Mutations in a nanobody designed against Putative Immunity protein 63 from Marinoscillum

Target sequence, possibly one domain of the protein: MTIEEVQNEMRRMAQLIGAKSDQLPTVCRLQGGGRPNINISDDGLLSYEAYERGLQVFCYTFTDLEELMYHTFQHVVPAMASAHAMEMDPSGQDFHKHFLIKKIELMSRIKPEWGQRVEDEYNQAPY

Starting nanobody, numbered sequentially along the chain: QVQLQESGGGLVQAGGSLRLSCAASGRTFNIDGDGWFRQAPGKEREFVAAISWIFGSTNYADSVKGRFTISRDNAKNTVYLQMNSLKPEDTAVYYCAAILEEPRGKYDMYWGQGTQVTVSS

This is the structural model for those sequences.
Amino acid sequence: MTIEEVQNEMRRMAQLIGAKSDQLPTVCRLQGGGRPNINISDDGLLSYEAYERGLQVFCYTFTDLEELMYHTFQHVVPAMASAHAMEMDPSGQDFHKHFLIKKIELMSRIKPEWGQRVEDEYNQAPY
Amino acid sequence: QVQLQESGGGLVQAGGSLRLSCAASGRTFNIDGDGWFRQAPGKEREFVAAISWIFGSTNYADSVKGRFTISRDNAKNTVYLQMNSLKPEDTAVYYCAAILEEPRGKYDMYWGQGTQVTVSS
């Protein structure tokens, strides 16, 4: 798995939902400041990581590009969905409904099964 | 469980500037984003600006683009709204909001108490 392969797949998916480059993690170019970065180890292990002031904020590892991309877009899509939901219902009374609907819509544009996966995960969350 | 407190409102002449702050306390982990809204007398509350916590990406209502800037300081759990070139039409109570991911994959929206901004001609 090369840097170019990861970048190209991420950009392809981003284009499907209209995500801009400043809404995506960097790839093998850690910037710090909490900005997410995707790292690729020599043995092909993928990580989704962030550092702030030299301290690790998080690090998740993956062996599969599709799972990495699902996790990545689970971070990208909420920002787009929250802005939509805030605009559609400034009162906040139905925010969670608009938010969920938009999140499913955006993930489905990338892959229909990802929209279904988001909906399934939401429905299985106990309240 | 998260508490949001706005500050920085007040009276300012048209063309002036103000900087609003919204400090978050309590349960602040997993905040996904923050927004500013405003409500003028006799009008519905309207969206002003939003910022993503992870990527820092911003979105603005058309009426404030180029004049207002949203930003955040993750270390202080504080979001800011820099308001420049203020107009009488910007007079409103300004509310901050936070969107938190609950542990079960649900999202909740929390509101501050509001701060008055008055722009005189």
């Amino acid at each position: 798995m090369t840097i170019e392969e990861v970048q190209n797949e991420m950009r392809r998916m981003a284009q499907l939902i209209g995500a801009k480059s400043d809404q995506l993690p960097t790839v093998c170019r850690l910037q710090g400041g909490g900005r997410p970065n995707i790292n690729i180890s020599d043995d092909g292990l993928l990580s989704y990581e962030a550092y702030e002031r030299g301290l690790q904020v998080f690090c998740y590892t993956f062996t599969d590009l599709e799972e990495l991309m699902y996790h990545t877009f689970q971070h990208v899509v909420p920002a787009m969905a929250s802005a939509h939901a805030m605009e559609m219902d400034p009162s906040g009374q139905d925010f969670h409904k608009h938010f969920l609907i938009k999140k499913i819509e955006l993930m489905s544009r990338i892959k229909p099964e990802w929209g279904q996966r988001v909906e399934d995960e939401y429905n299985q969350a106990p309240y | 469980q998260v508490q949001l407190q706005e500050s920085g409102g007040g009276l300012v002449q048209a063309g002036g500037s103000l900087r609003l702050s919204c400090a978050a306390s309590g349960r602040t982990f997993n905040i996904d984003g923050d927004g500013w809204f405003r409500q003028a007398p006799g009008k519905e509350r309207e969206f002003v600006a939003a910022i993503s916590w992870i990527f820092g990406s911003t979105n603005y209502a058309d009426s404030v683009k180029g004049r207002f800037t949203i930003s955040r300081d993750n270390a202080k759990n504080t979001v800011y709204l820099q308001m420049n070139s203020l107009k009488p039409e910007d007079t409103a109570v300004y509310y901050c909001a936070a969107i938190l991911e609950e542990p079960r994959g649900k999202y909740d929206m929390y509101w501050g108490q509001g701060t008055q901004v008055t722009v005189s001609s």

All structures and outcomes described here are computed predictions, and none has been checked by experiment.

Step 1. D32L and D34T, both in CDR1, were together predicted to be beneficial. Asp32 had made no stable contact, whereas Leu32 rested against Pro78 in a target helix. Thr34, like the aspartate before it, only grazed the target's Met86. The binder's Phe55 also gained contact with target Ala79, and its Ile99 with target Phe99. Removing negative charge beside a largely nonpolar surface probably helped, although the contributions of the two mutations could not be separated. This design became the current lead.

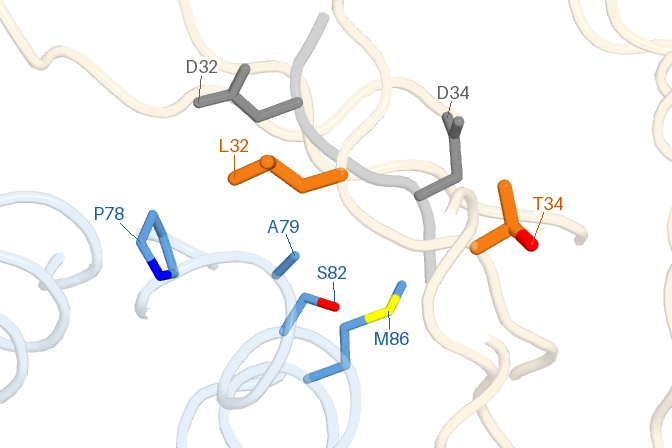
D32L and D34T near target Pro78, Ala79, Ser82 and Met86, with old side chains in gray, new ones in orange and target residues in blue. Throughout, dashed lines are the polar contacts of just the one model drawn; some don't hold up in repeat predictions, and the text doesn't count them.

Step 2. For S52E in CDR2 with E101D in CDR3, the predicted effect was negative. Ser52 had lain at the margin of target Ala79 and Ser82; Glu52 touched Ala79 and hydrogen-bonded to Gln23. However, the binder's Glu101 had formed a salt bridge with target Lys103, and the shorter Asp101 held no lasting contact. The Ala79 and Phe99 contacts gained in step 1 also disappeared. These losses may have outweighed the new hydrogen bond, and neither mutation was kept.

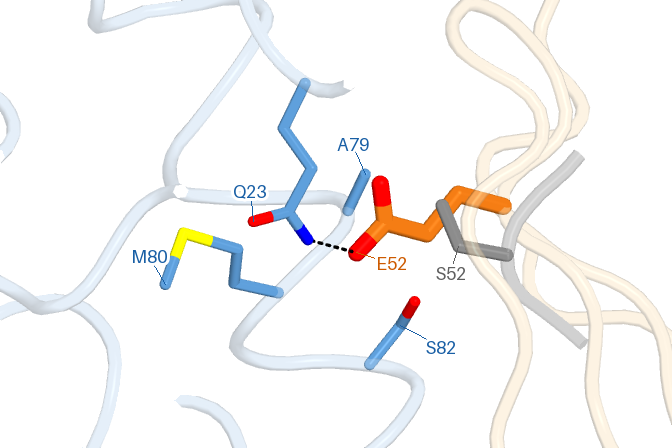
S52E with target Gln23, Ala79, Met80 and Ser82.

Step 3. The variant carrying S52W and I54L in CDR2 was expected to be a weaker binder than the current lead. Trp52 lay against target Ala79, Ser82 and Met86, which serine had scarcely reached, and Leu54 added Phe58 and His75 to the existing Pro36 contact. The nanobody shifted, gaining CDR3 contacts with target Lys103, Tyr122 and Ala125, while its Phe47, Ala50 and Phe55 parted from Glu87, Ala83 and Ala79, respectively. The bulky indole may have forced this movement. The pair was discarded.

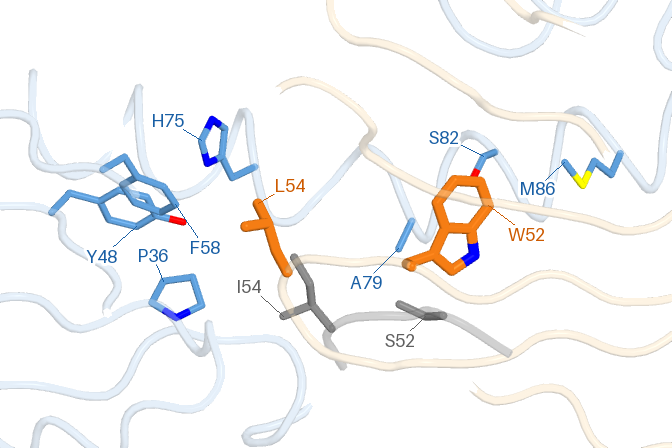
S52W and I54L with target Pro36, Phe58, His75, Ala79, Ser82 and Met86.

Step 4. Combining L32D in CDR1 with I99L in CDR3 was predicted to be harmful. In the current lead, Leu32 met target Pro78, and Ile99 sat among Ser82, Met86, Phe95 and Phe99. The variant could not be placed reliably on the target, so its contacts were unknown. Either the restored charge or the altered branching could have disturbed this nonpolar region, and the lead was unchanged.

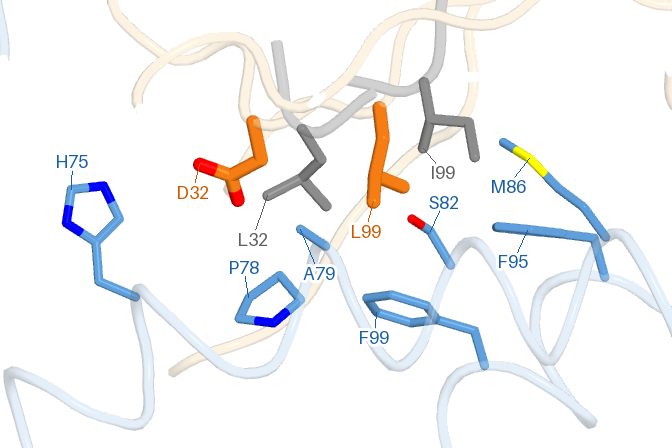
L32D and I99L with target Pro78, Ser82, Met86, Phe95 and Phe99.

Step 5. L32Q together with I99L was predicted to be deleterious. Again, no dependable binding arrangement emerged to compare with the contacts of Leu32 and Ile99. Glutamine is polar but uncharged, so negative charge at position 32 could not explain both this result and the previous one. Loss of Leu32 and the shared I99L mutation both remained possible causes, and the variant was set aside.

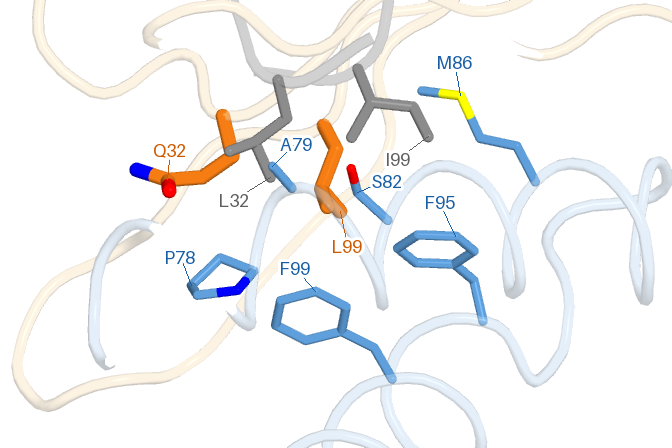
L32Q and I99L with target Pro78, Ser82, Met86, Phe95 and Phe99.

Step 6. The CDR2 mutations I54F and N59S were jointly predicted to be neutral. Phe54 retained the isoleucine's contact with target Pro36 and added Gly34 in the same loop. Asn59 had touched target Ala83 and hydrogen-bonded to Glu87, but the shorter Ser59 hardly reached either. A gain may have offset a loss, or neither change may have mattered much. The current lead was retained.

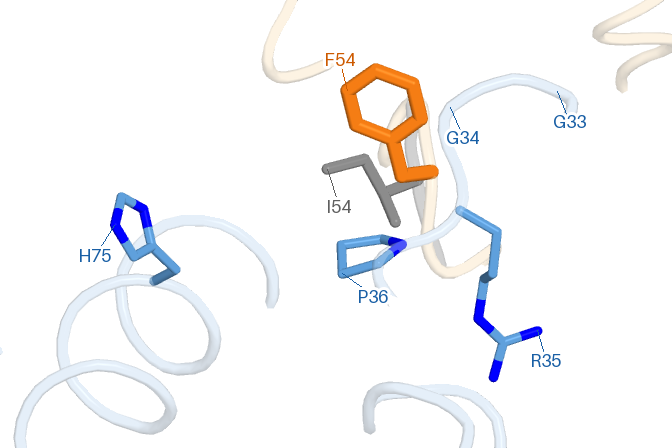
I54F with target Gly33, Gly34, Arg35, Pro36 and His75.

Step 7. With G33S in CDR1, the design was expected to be a much stronger binder. Gly33 had only skirted target Ser82 and Met86, whereas Ser33 formed a hydrogen bond to Ser82. The binder's Arg45 and Phe55 gained contact with target Pro90 and His75, respectively, although Ala50 lost Ala83, Phe55 lost Ala79, and the hydrogen bond from Asn59 to Glu87 broke. Serine probably suited this site by supplying a polar partner with little added bulk, and it may also have restrained the loop. The variant became the current lead.

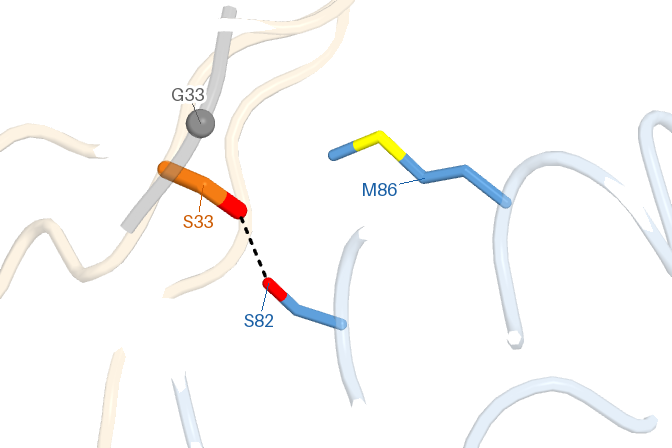
G33S with target Ser82 and Met86.

Step 8. M109L in CDR3 had a strongly negative predicted effect. Leucine preserved the methionine's contact with target Phe95. The binder's Ile99 replaced Leu32 against target Phe99, and Tyr107 gained contact with Pro78 and a hydrogen bond to Lys103. These changes did not readily explain so large a penalty, though a branched side chain may fit beside Phe95 less well than a flexible, unbranched one. Met109 was kept.

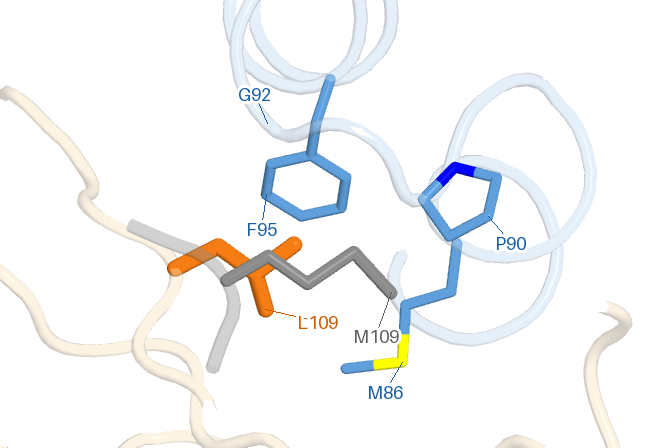
M109L with target Met86, Pro90, Gly92 and Phe95.

Step 9. On its own, I99L was predicted to be highly deleterious. Leu99 kept the isoleucine's contacts with target Ser82 and Phe95 but lost Met86. The binder's Leu32, Arg45 and Phe55 also separated from target Phe99, Pro90 and His75, respectively. Renewed contact with Ala79 and hydrogen bonds to Glu87 and Lys103 did not compensate. Because leucine and isoleucine are isomers, shape was the likely cause, and it may also have contributed in steps 4 and 5. Ile99 stayed in the lead.

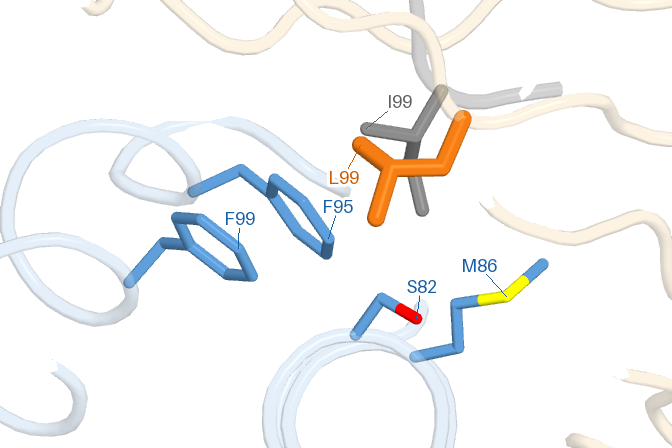
I99L with target Ser82, Met86, Phe95 and Phe99.

Step 10. F55I in CDR2 and Y107T in CDR3 gave a variant expected to be a far weaker binder. Phe55 had nestled among target Gln23, Leu24, Pro25, Pro36, His75 and Val76, while Tyr107 lay against Phe99. With both rings replaced by smaller side chains, the nanobody's position became too uncertain to assign contacts. Loss of aromatic surface was a plausible reason, but the individual costs were unresolved. Neither mutation was adopted.

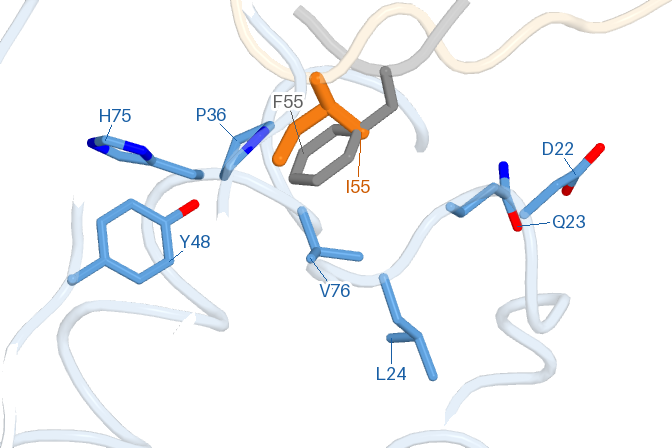
F55I with target Gln23, Leu24, Pro36, His75 and Val76.

Step 11. G35Y in CDR1 was predicted to be very harmful. Gly35 had made only glancing contact with target Met86; Tyr35 pressed against Ser82, and the nanobody moved. The hydrogen bond from Ser33 to target Ser82 was lost, as were the contacts of Leu32 with Phe99 and of Phe37 with Pro90. There was apparently too little room for a ring here, and glycine was retained.

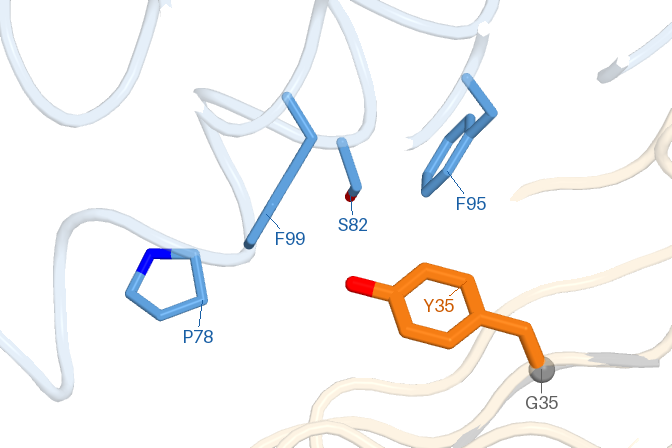
G35Y with target Pro78, Ser82, Phe95 and Phe99, showing the old binder superimposed on the new pose.

Step 12. The predicted effect of A50F in CDR2 was strongly negative. Ala50 had lightly brushed target Met86, yet the larger Phe50 found no consistent partner. The binder's Arg45, Phe47 and Ile99 lost contact with target Pro90, Glu87 and Met86, respectively. The ring probably crowded its neighbours without adding useful surface, and the mutation was dropped.

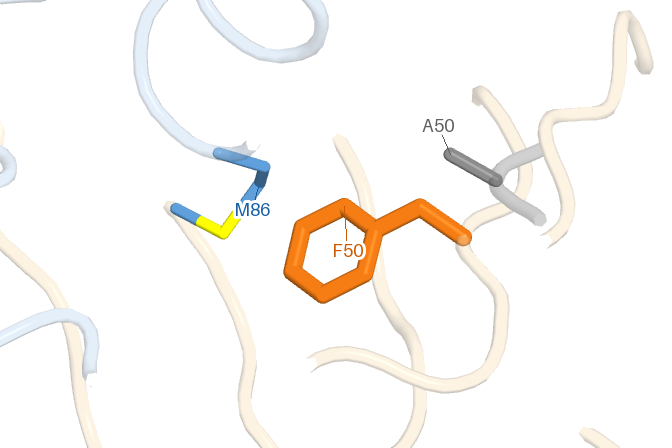
A50F with target Met86.

Step 13. I99W in CDR3 was expected to yield a considerably weaker binder. Tryptophan kept target Phe95 but exchanged Ser82 and Met86 for His96 and Phe99. The binder's Tyr107 gained a hydrogen bond to target Lys103, while framework Arg45 and Phe47 lost Pro90 and Glu87. The indole seemed too large for the space isoleucine had occupied, and the lead did not change.

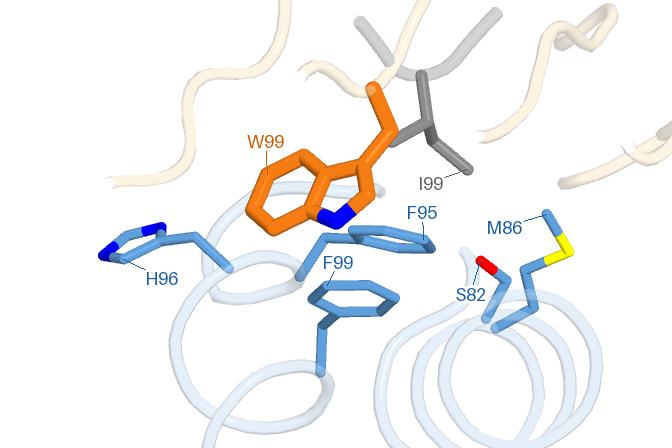
I99W with target Ser82, Met86, Phe95, His96 and Phe99.

Step 14. Y107K in CDR3 was predicted to be severely deleterious. Tyr107 had rested against target Phe99, whereas Lys107 made no persistent contact. A flexible, charged side chain was probably a poor substitute for a ring beside this aromatic residue. The result suggested that losing Tyr107 could account for at least part of the penalty in step 10. Tyrosine was kept.

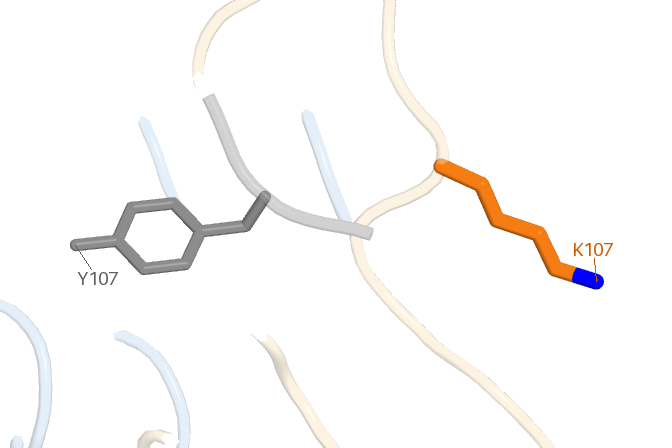
Y107K, with the old binder superimposed on the new pose and no target residue near enough to be drawn.

Step 15. Introduced alone, I54F was predicted to be harmless but no improvement. Phe54 maintained the isoleucine's contacts with target Pro36 and His75 and extended to Phe58 on a strand, while the binder's Tyr107 gained target Pro78. In agreement with step 6, this site appeared to accept a ring without benefiting from it. The current lead stood.

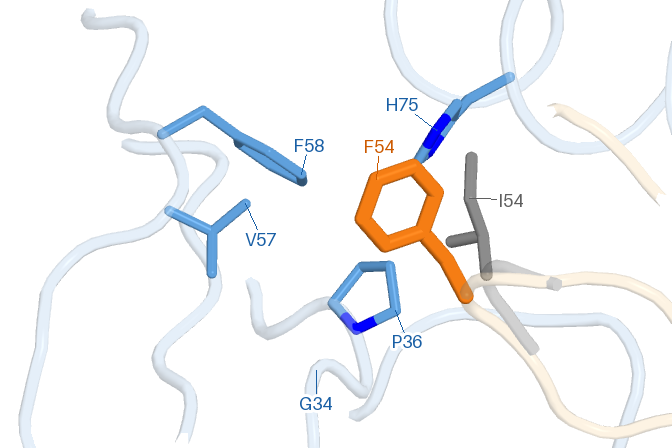
I54F with target Gly34, Pro36, Val57, Phe58 and His75.

Step 16. The single mutation I54L was predicted to be helpful. Leu54 touched the same target residues as Ile54, Pro36 and His75, so the contacts did not explain the gain; leucine may simply have fitted them better. This pointed to S52W as the likelier liability in step 3, although that step used an earlier lead. The variant became the current lead.

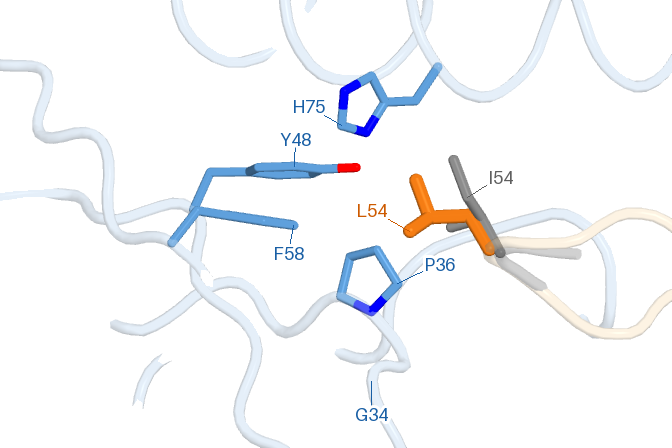
I54L with target Gly34, Pro36, Tyr48, Phe58 and His75.

Step 17. I99V in CDR3 was predicted to be neutral. The smaller valine kept target Phe95 but no longer reached Ser82 or Met86. The binder's Met109 picked up Met86 and Asn59 gained Ala83, while Leu32 lost Ala79. Direct contact between position 99 and Met86 therefore seemed dispensable. Valine shares isoleucine's branching at the beta carbon, which leucine and tryptophan lack, and this may be what the position required. The mutation was not carried forward.

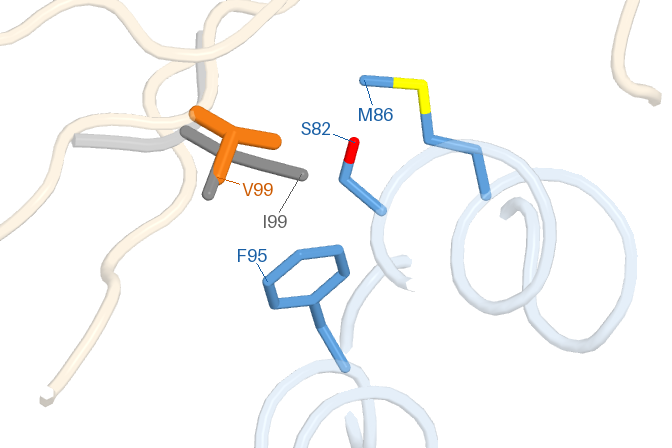
I99V with target Ser82, Met86 and Phe95.

The best design overall came from step 16 and carried D32L, G33S, D34T and I54L. It was expected to be a much stronger binder than the starting nanobody, and its interface was modelled with confidence.

Final sequence: QVQLQESGGGLVQAGGSLRLSCAASGRTFNILSTGWFRQAPGKEREFVAAISWLFGSTNYADSVKGRFTISRDNAKNTVYLQMNSLKPEDTAVYYCAAILEEPRGKYDMYWGQGTQVTVSS

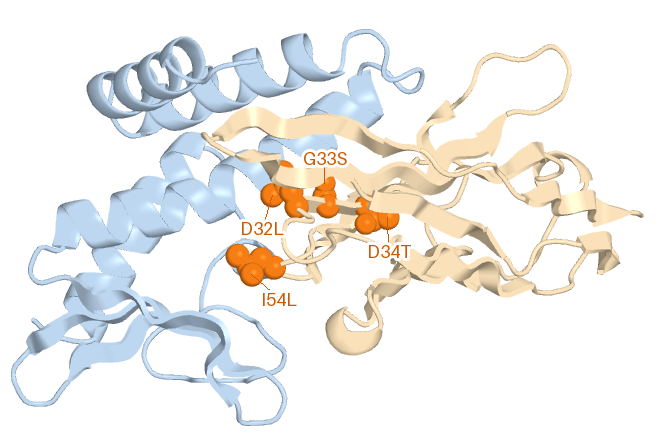
The final complex, with the target in pale blue, the binder in pale orange and side chains that differ from the start as orange spheres.

Against this target, the predictions favor close, mostly nonpolar contact with the helical surface from His75 to Phe99. In CDR1, they favor a small hydrogen-bonding residue, Ser33, opposite target Ser82. The binder's Leu32 covered Pro78, Ala79 and Phe99, though its benefit was never separated from that of Thr34. In CDR2, leucine was preferred at position 54 beside target Pro36 and His75, and Phe55, never mutated alone, occupied the neighbouring site around Leu24, Pro25 and Val76.

In CDR3, the predictions favor isoleucine or valine at position 99 and methionine at 109, both against target Phe95, with aromatic Tyr107 against Phe99. Other binder contacts were present but not probed: framework Phe37, Arg45 and Phe47 around target Met86, Glu87 and Pro90, Ser57 beside Asp22 and Gln23, Arg104 and Lys106 near the target's C-terminus, and a hydrogen bond from Asp108 to His96.

The predictions argue against large rings at binder positions 35, 50, 99 and probably 52, leucine at 99 or 109, and lysine at 107. Extra contacts did not reliably improve a design, and the favored mutations were modest changes in size that appeared to suit the space available.